# Changing a minibinder against the ATP synthase epsilon chain

The surface covered by this binder had two parts: a largely hydrophobic patch of strands and loops, and a helix carrying arginines among alanines and larger aliphatic residues. The target was the ATP synthase epsilon chain from Myxococcales, and the binder was a 71-residue minibinder.

Target sequence: MNELRLRVITPTRELALDDVLHLRFEADDGARGVMPGHERATDQLREGAVYVRTRAGEVQREQFVATEGGIAVIGPREVVLVSSWAERADEVSALAELVRARETRREAIDRAAKALGRQRETALRRALTKLKREVSW

Starting binder sequence: SSEEEYVQLEDKNGNIYVVEKLPFKNAELAKKFLDVIKPYAEGSDDPGLKVEIDYIQKQLEELKKKEAEAA

Folding the sequences together gives this model.
Amino acid sequence: MNELRLRVITPTRELALDDVLHLRFEADDGARGVMPGHERATDQLREGAVYVRTRAGEVQREQFVATEGGIAVIGPREVVLVSSWAERADEVSALAELVRARETRREAIDRAAKALGRQRETALRRALTKLKREVSW
Amino acid sequence: SSEEEYVQLEDKNGNIYVVEKLPFKNAELAKKFLDVIKPYAEGSDDPGLKVEIDYIQKQLEELKKKEAEAA
Repeated sequence: MNELRLRVITPTRELALDDVLHLRFEADDGARGVMPGHERATDQLREGAVYVRTRAGEVQREQFVATEGGIAVIGPREVVLVSSWAERADEVSALAELVRARETRREAIDRAAKALGRQRETALRRALTKLKREVSW
Repeated sequence: SSEEEYVQLEDKNGNIYVVEKLPFKNAELAKKFLDVIKPYAEGSDDPGLKVEIDYIQKQLEELKKKEAEAA
């Protein structure tokens, strides 16, 4: 009955998927599944693939959105993801080359930060800082 | 890769952040992006997030000016 919309906002474009039946992404505290009517929440979005199932007429369509992490804002009728980069594909395998290019870019950013002796990065990319603290206690 | 993929930002205390450039295509995208992250940043003590928000805000103002001049 209720419909869910997914919006993914990046510096270069906004992706929108309507009629979402179910989506799933990795958050800092584990996998998060969202269906229409979900309680409002805000999570950090981990880098990776977002699984999305939509209704396309009388059939269901499976889609994937790769992101470099960021912020997820969850509501009962809408989920908004914010990331520095995102791409949509019908199969996760189709994202492989694009993801590889983005991994090279992230490695360059990490090298530059290490060369400056800095530990701080933007919150959008650095859920790893949170994981590091959890491990090193 | 080149400096065009990264920017160094400095906060008021002199801390340096090496961050990914976020070359917003237009003011609409910058504003949408910023509207999502600002409420999140208000609940956070992360100074890097505040620096990034200032960076994005500056880009938004520049894009608004360019778009107004082009109109």

In each round, a script applied changes to the best design so far. All structures and outcomes here were computed, and none was measured in a laboratory.

## Round 1: Q8T+F24K

Binder Q8, in the first strand, rested against target L116, while the binder's loop residue F24 lay on target P11. Predicted affinity decreased sharply, and the changes were dropped. The binder shifted, T8 only grazed the target helix, and K24 found no lasting partner. Lysine probably replaced an aromatic ring poorly against proline, though either change could have been responsible.

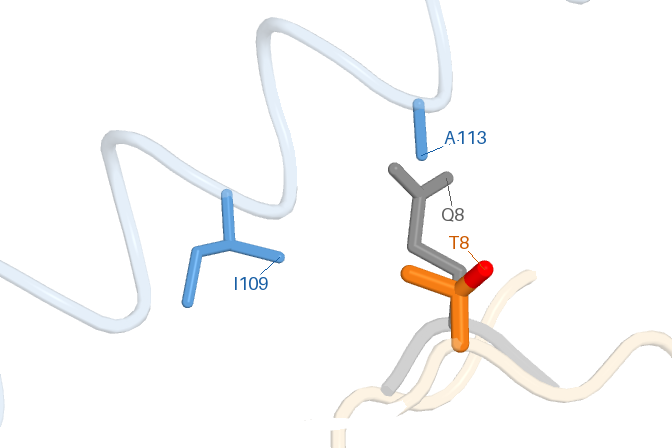
Q8T near target I109 and A113, with the old binder overlaid on the new pose (old side chain gray, new orange, target residues blue). In every panel, a dashed line is a polar contact in that particular model; the text counts only contacts that most of the models share.

## Round 2: K25R+Y40M+L49Y

Binder K25 touched target T12 and made a backbone hydrogen bond with target P11. Binder Y40 covered target T42 and I71, and binder L49 met target A123. The prediction hardly moved, so the starting design stayed. R25 kept the backbone bond and added a hydrogen bond to target T12, M40 kept tyrosine's partners, and Y49 made only glancing contact.

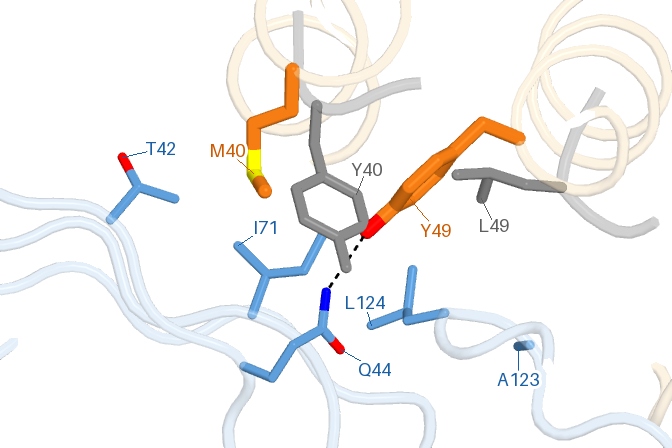
Y40M+L49Y with target T42, Q44, I71, A123 and L124.

## Round 3: E5Y+F33Y+G43L

Binder E5 formed a salt bridge with target R105. In the binder's first helix, F33 lay against target I9, T10, P11, V82, S83 and L124, whereas G43 had no stable contact.

This combination came out ahead in the prediction and became the best design so far. Y5 spread across target T104, R105, A108 and I109, Y33 retained target I9, P11 and V82, and L43 reached target L131. Broad packing along the helix may have been worth more than an exposed salt bridge, but no single change could be credited.

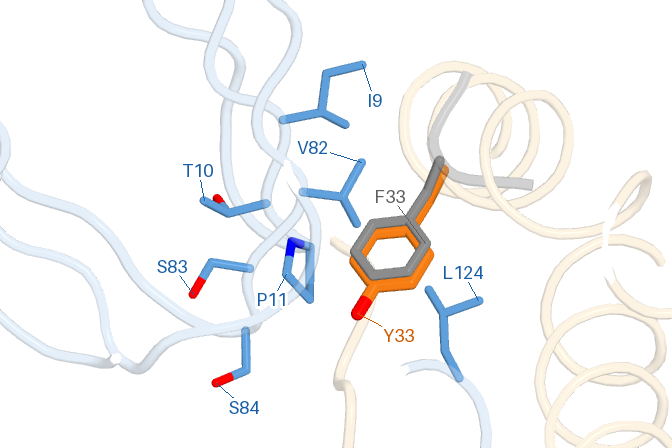
F33Y among target I9, T10, P11, V82, S83 and L124.

## Round 4: F24D+L29M+L49I

Binder F24 sat on target P11, binder L29 on target T12 and R13, and binder L49 on target A123 and L124. The set was computed to be highly unfavorable and was discarded. In a shifted pose, M29 stretched along target P11 to E14, I49 scarcely reached the target, and D24 held no contact. As in round 1, losing the ring was a plausible cause.

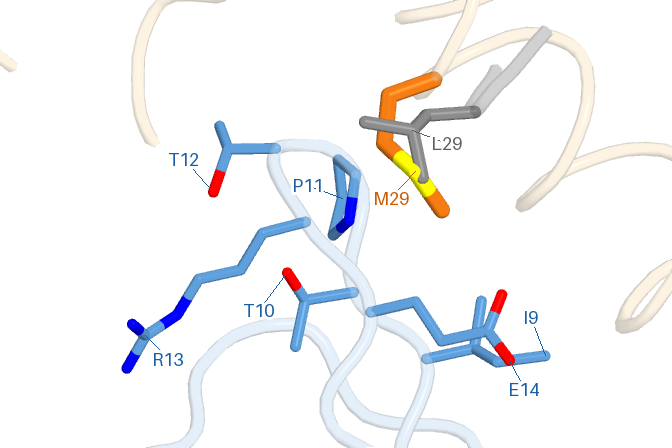
L29M beside the target stretch from I9 to E14.

## Round 5: P23D+S44R

Binder P23, in a loop, only brushed target P11 and T12, as binder S44 in the first helix did target A127. Predicted affinity increased, and both changes were carried forward. D23 remained marginal and R44 just reached target Q44, although binder I16 gained a backbone hydrogen bond to target R120. The changed residues' own contacts did not explain the gain.

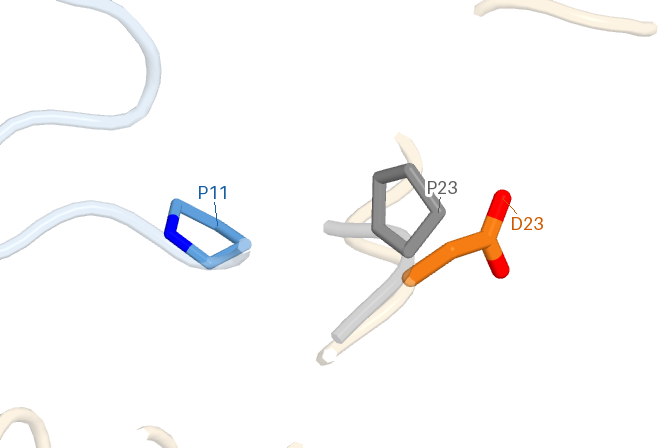
P23D next to target P11.

## Round 6: V18I+Y40A

Binder V18, in the second strand, nestled against target A112, A113 and L116, and binder Y40 covered target T42 and I71. The variant finished about level in the prediction and was not kept. I18 held the same partners, while A40 kept only target I71. Apparently position 18 had room for another carbon, and the ring at 40 was dispensable.

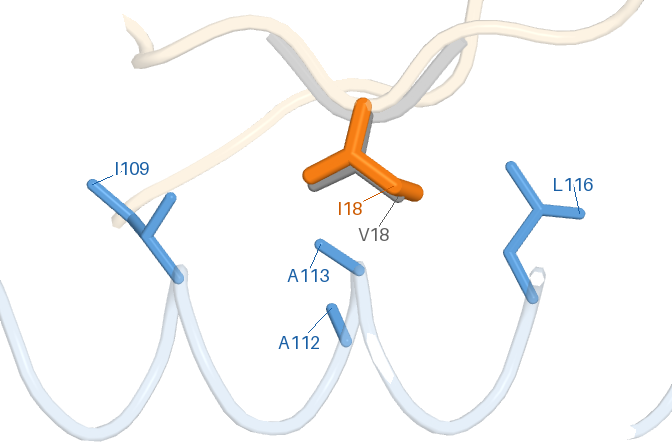
V18I facing target I109, A112, A113 and L116.

## Round 7: Y17F+Y40A+E69A

Binder Y17 skimmed target L116, binder Y40 leaned on target T42 and I71, and binder E69 had no regular partner. Predicted affinity was essentially unchanged, and the best design so far stood. F17 stayed peripheral and A69 unengaged. A40 still met target I71, though binder I37 no longer did, again suggesting that this edge tolerated looser packing.

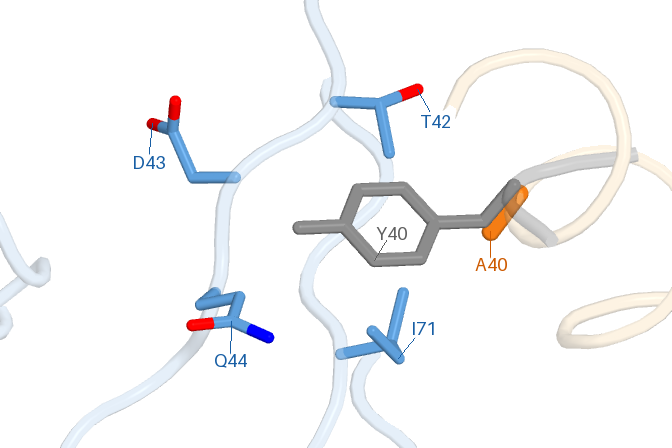
Y40A with target T42, D43, Q44 and I71.

## Round 8: S2A+V18I+E20P

Binder S2 grazed target A108, and binder V18 contacted target A112, A113 and L116. Binder E20, in the second strand, formed salt bridges with target R102, R105 and R106 and a hydrogen bond with target S84.

The variant was predicted to bind worse and was set aside. A2 remained marginal, I18 lost its hold on the helix, and P20 hardly reached target S84. Since V18I had been tolerated earlier, removing the charge facing the arginines was the likelier cause.

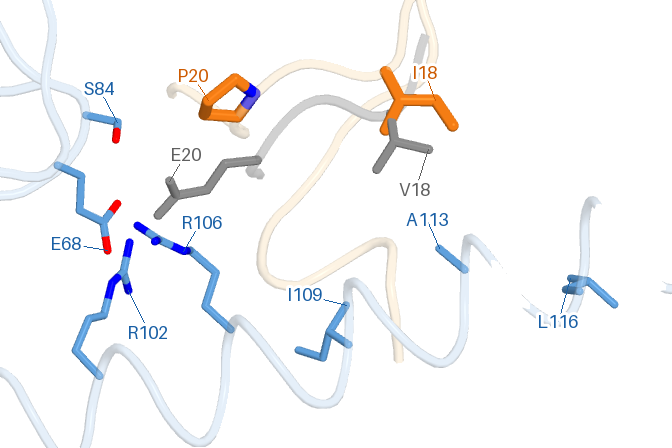
E20P+V18I with target S84, R102, R106, I109, A113 and L116.

## Round 9: S2A+E20D+L29M

Binder S2 lay at the fringe by target A108, binder E20 engaged the target's arginine cluster, and binder L29 touched target T12 and R13. These changes came out behind in the prediction and were not retained. D20 still bonded to target S84 and R105 but lost R102 and R106, and M29 kept only target R13. Aspartate was probably too short to span the cluster, though the other changes may have contributed.

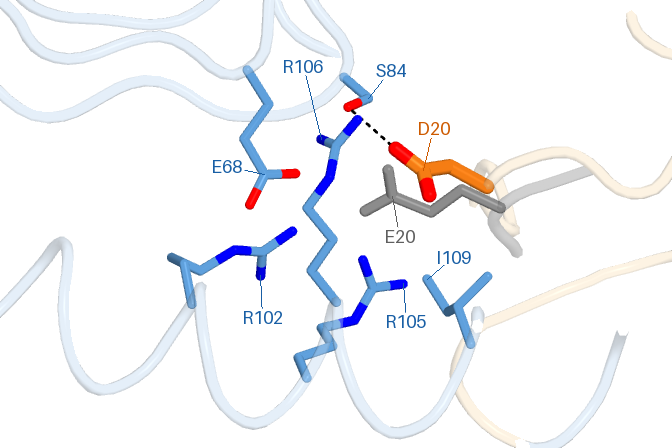
E20D among target E68, S84, R102, R105, R106 and I109.

## Round 10: I37L+V51A

Binder I37, in the first helix, pressed on target I71, while binder V51, in the second, made no consistent contact. The pair was computed to be neutral and was left behind. L37 still met target I71, as might be expected of a similar hydrophobic residue, and A51 stayed off the target. Binder E20 lost its salt bridge to target R106 at no evident cost.

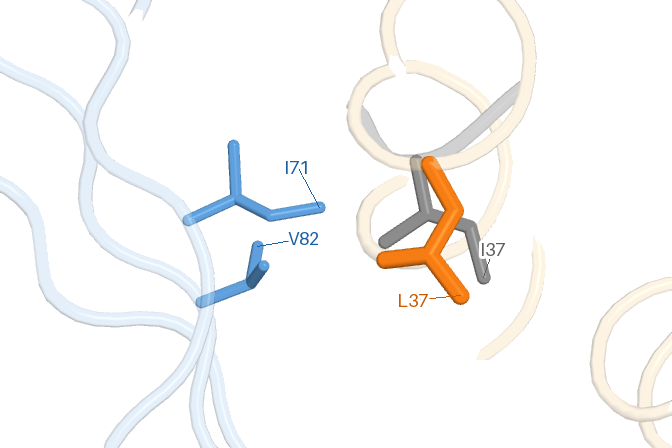
I37L beside target I71 and V82.

## Round 11: E20R+L22A+F24H

Binder E20 paired with the target arginines, binder L22 packed against target P11 and S84, and binder F24 also covered that proline. Predicted affinity decreased steeply, and the variant was rejected. The binder could not be placed reliably, so no new contacts could be read. Charge repulsion at position 20, together with thinner hydrophobic cover over the proline, was a reasonable explanation.

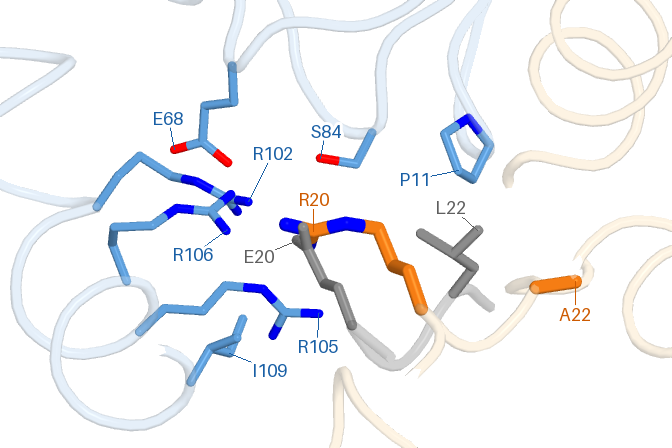
E20R+L22A, overlaid on the earlier design's pose, near target P11, S84, R102, R105 and R106.

## Round 12: P39V+G48E

Neither P39 in the binder's first helix nor G48 in its second had a persistent target contact. Expected affinity stayed much the same, and neither change was adopted. V39 reached target V73, binder V36 gained target V73 and V80, and binder R44 hydrogen-bonded to target T42, while E48 remained free. Extra contact on this flank seemed to add little.

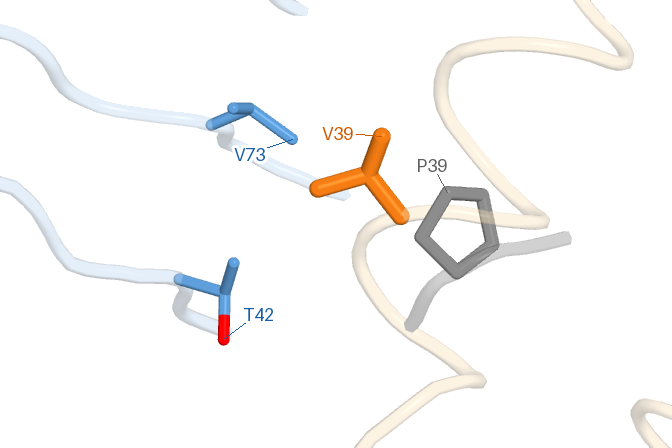
P39V near target T42 and V73.

## Round 13: S2A+E20P

Binder S2 lightly touched target A108, and binder E20 bridged to target R102, R105 and R106. The pair was expected to reduce affinity and went no further. A2 sat much as serine had, while P20 rested on target S84 and I109 without glutamate's polar bonds. Their loss probably mattered most, although S2A accompanied every proline or aspartate tried here and could not be ruled out.

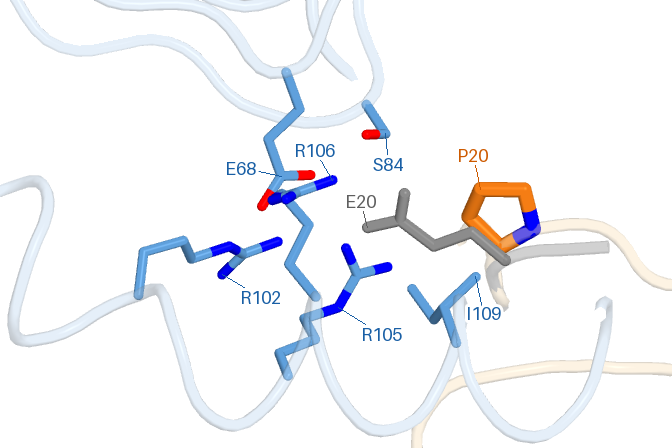
E20P with target E68, S84, R102, R105, R106 and I109.

## Round 14: Y5D+Y6F

Binder Y5 lay across target T104, R105, A108 and I109, and binder Y6 touched target I109 and A112. In the prediction this variant fell behind, so both tyrosines stayed. F6 kept the same partners, but D5 held only target R105, now with a salt bridge. Binder I16 and K21 also lost backbone hydrogen bonds to the target. Together with round 3, this suggested that position 5 benefited more from a broad ring than from a negative charge.

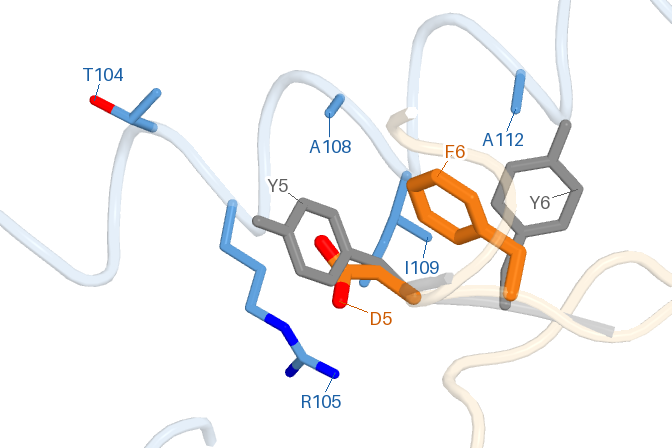
Y5D+Y6F along target T104, R105, A108, I109 and A112.

## Round 15: L22M+L49M

Binder L22 was tucked against target P11 and S84, and binder L49 by now only skimmed target I71. The variant was predicted to bind about equally well and was not taken up. Each methionine reproduced its leucine's contacts, so a flexible hydrophobic chain of similar size appeared sufficient.

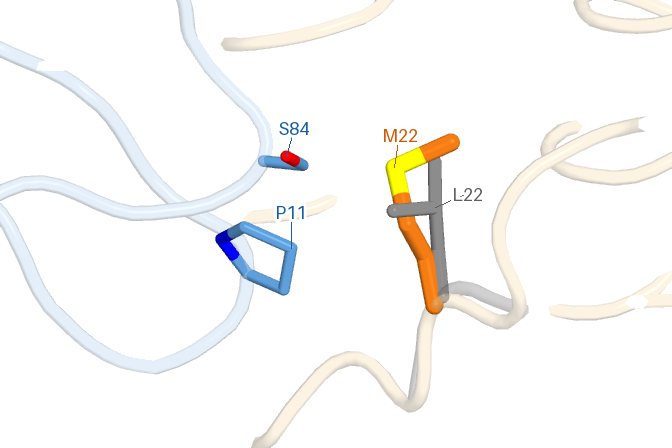
L22M against target P11 and S84.

## Round 16: V18F+Y33M+V36I

Binder V18 fitted against target A112, A113 and L116, binder Y33 against target I9, T10, V82 and S83, and binder V36 against target I71 and V82. Together the changes were computed to be strongly unfavorable, and none was kept.

M33 and I36 still lay on the target's strands, but F18 retained only target L116, and binder Y5, Y6 and I16 each lost some helix packing. Phenylalanine may have been too bulky beside the alanines, although losing the ring at 33 could also have hurt.

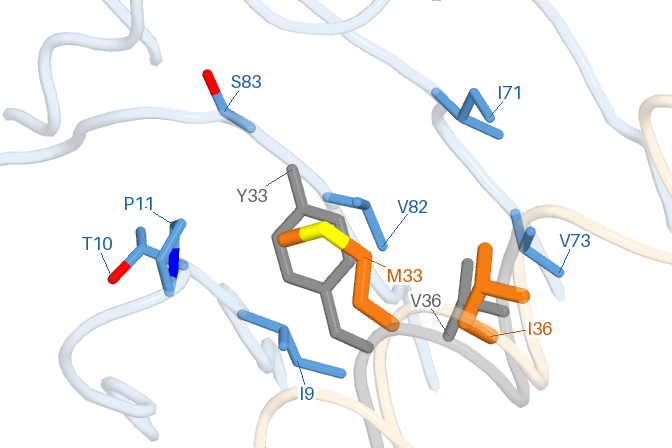
Y33M+V36I over target I9, T10, P11, I71, V82 and S83.

## Round 17: F24K+L29H

Binder F24 covered target P11, and binder L29 lay alongside on target T12 and R13. The variant was predicted to bind far worse and was abandoned. No dependable arrangement of the complex emerged. Polar replacements presumably stripped the hydrophobic cover from this target loop, in keeping with the other variants lacking F24.

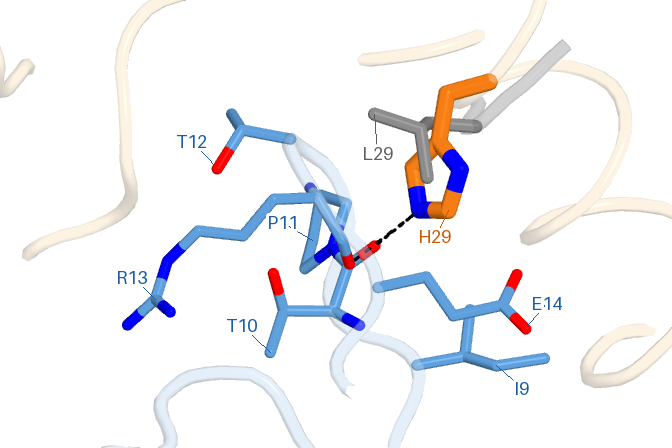
L29H beside target residues I9 through E14.

## Round 18: N15G+K21E+L22F

Binder N15 brushed target R120, the backbone of binder K21 hydrogen-bonded to target R105, and binder L22 contacted target P11 and S84. A large decrease in predicted affinity ruled the set out. The binder moved, leaving G15 and F22 without stable contacts, E21 without the backbone bond, and binder Y5 without much of its helix packing. A rigid ring may not have fitted at 22, but the charge reversal or a glycine in the strand could equally have disturbed the pose.

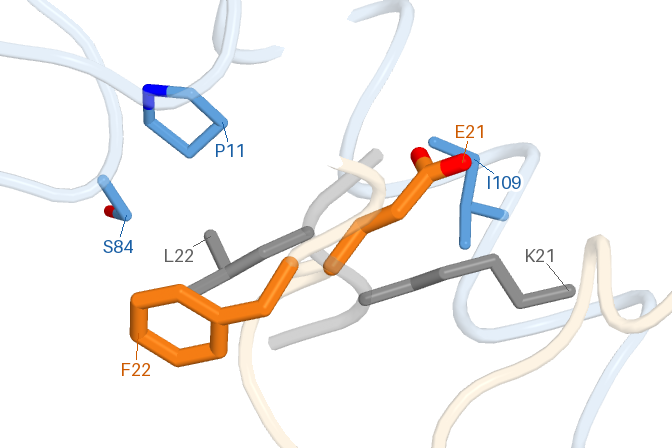
K21E+L22F near target P11, S84 and I109, with the old binder overlaid on the new pose.

## The final design: E5Y+P23D+F33Y+G43L+S44R

The best design overall came from round 5 and included the changes of round 3. It was predicted to bind better than the starting design, and its interface was modelled with confidence.

Final binder sequence: SSEEYYVQLEDKNGNIYVVEKLDFKNAELAKKYLDVIKPYAELRDDPGLKVEIDYIQKQLEELKKKEAEAA

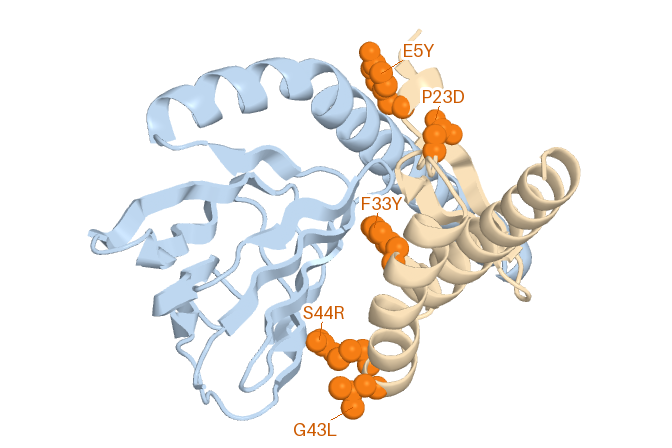
The whole final complex, with the target pale blue, the binder pale orange and side chains that differ from the start as orange spheres.

## What this target wants from a binder

Along the target helix, the predictions favored tyrosine over an acidic residue at binder position 5, and valine or isoleucine at binder position 18 against target A112, A113 and L116. At binder position 20 they favored glutamate, whose charge and reach suited target R102, R105 and R106.

Around target P11, they favored leucine or methionine at binder position 22 and phenylalanine at 24. The leading designs also kept leucine at 29 and an aromatic residue at 33, over target I9 and V82. Binder positions 37, 39, 40 and 49 accepted substitutions with little predicted effect.

Because changes always came in groups, these preferences were inferences. The clearest thing to avoid was replacing binder F24, which accompanied a large predicted loss every time. The predictions also argued against shortening, neutralizing or reversing the charged side chain at binder position 20, and against bulky rings at 18 or 22.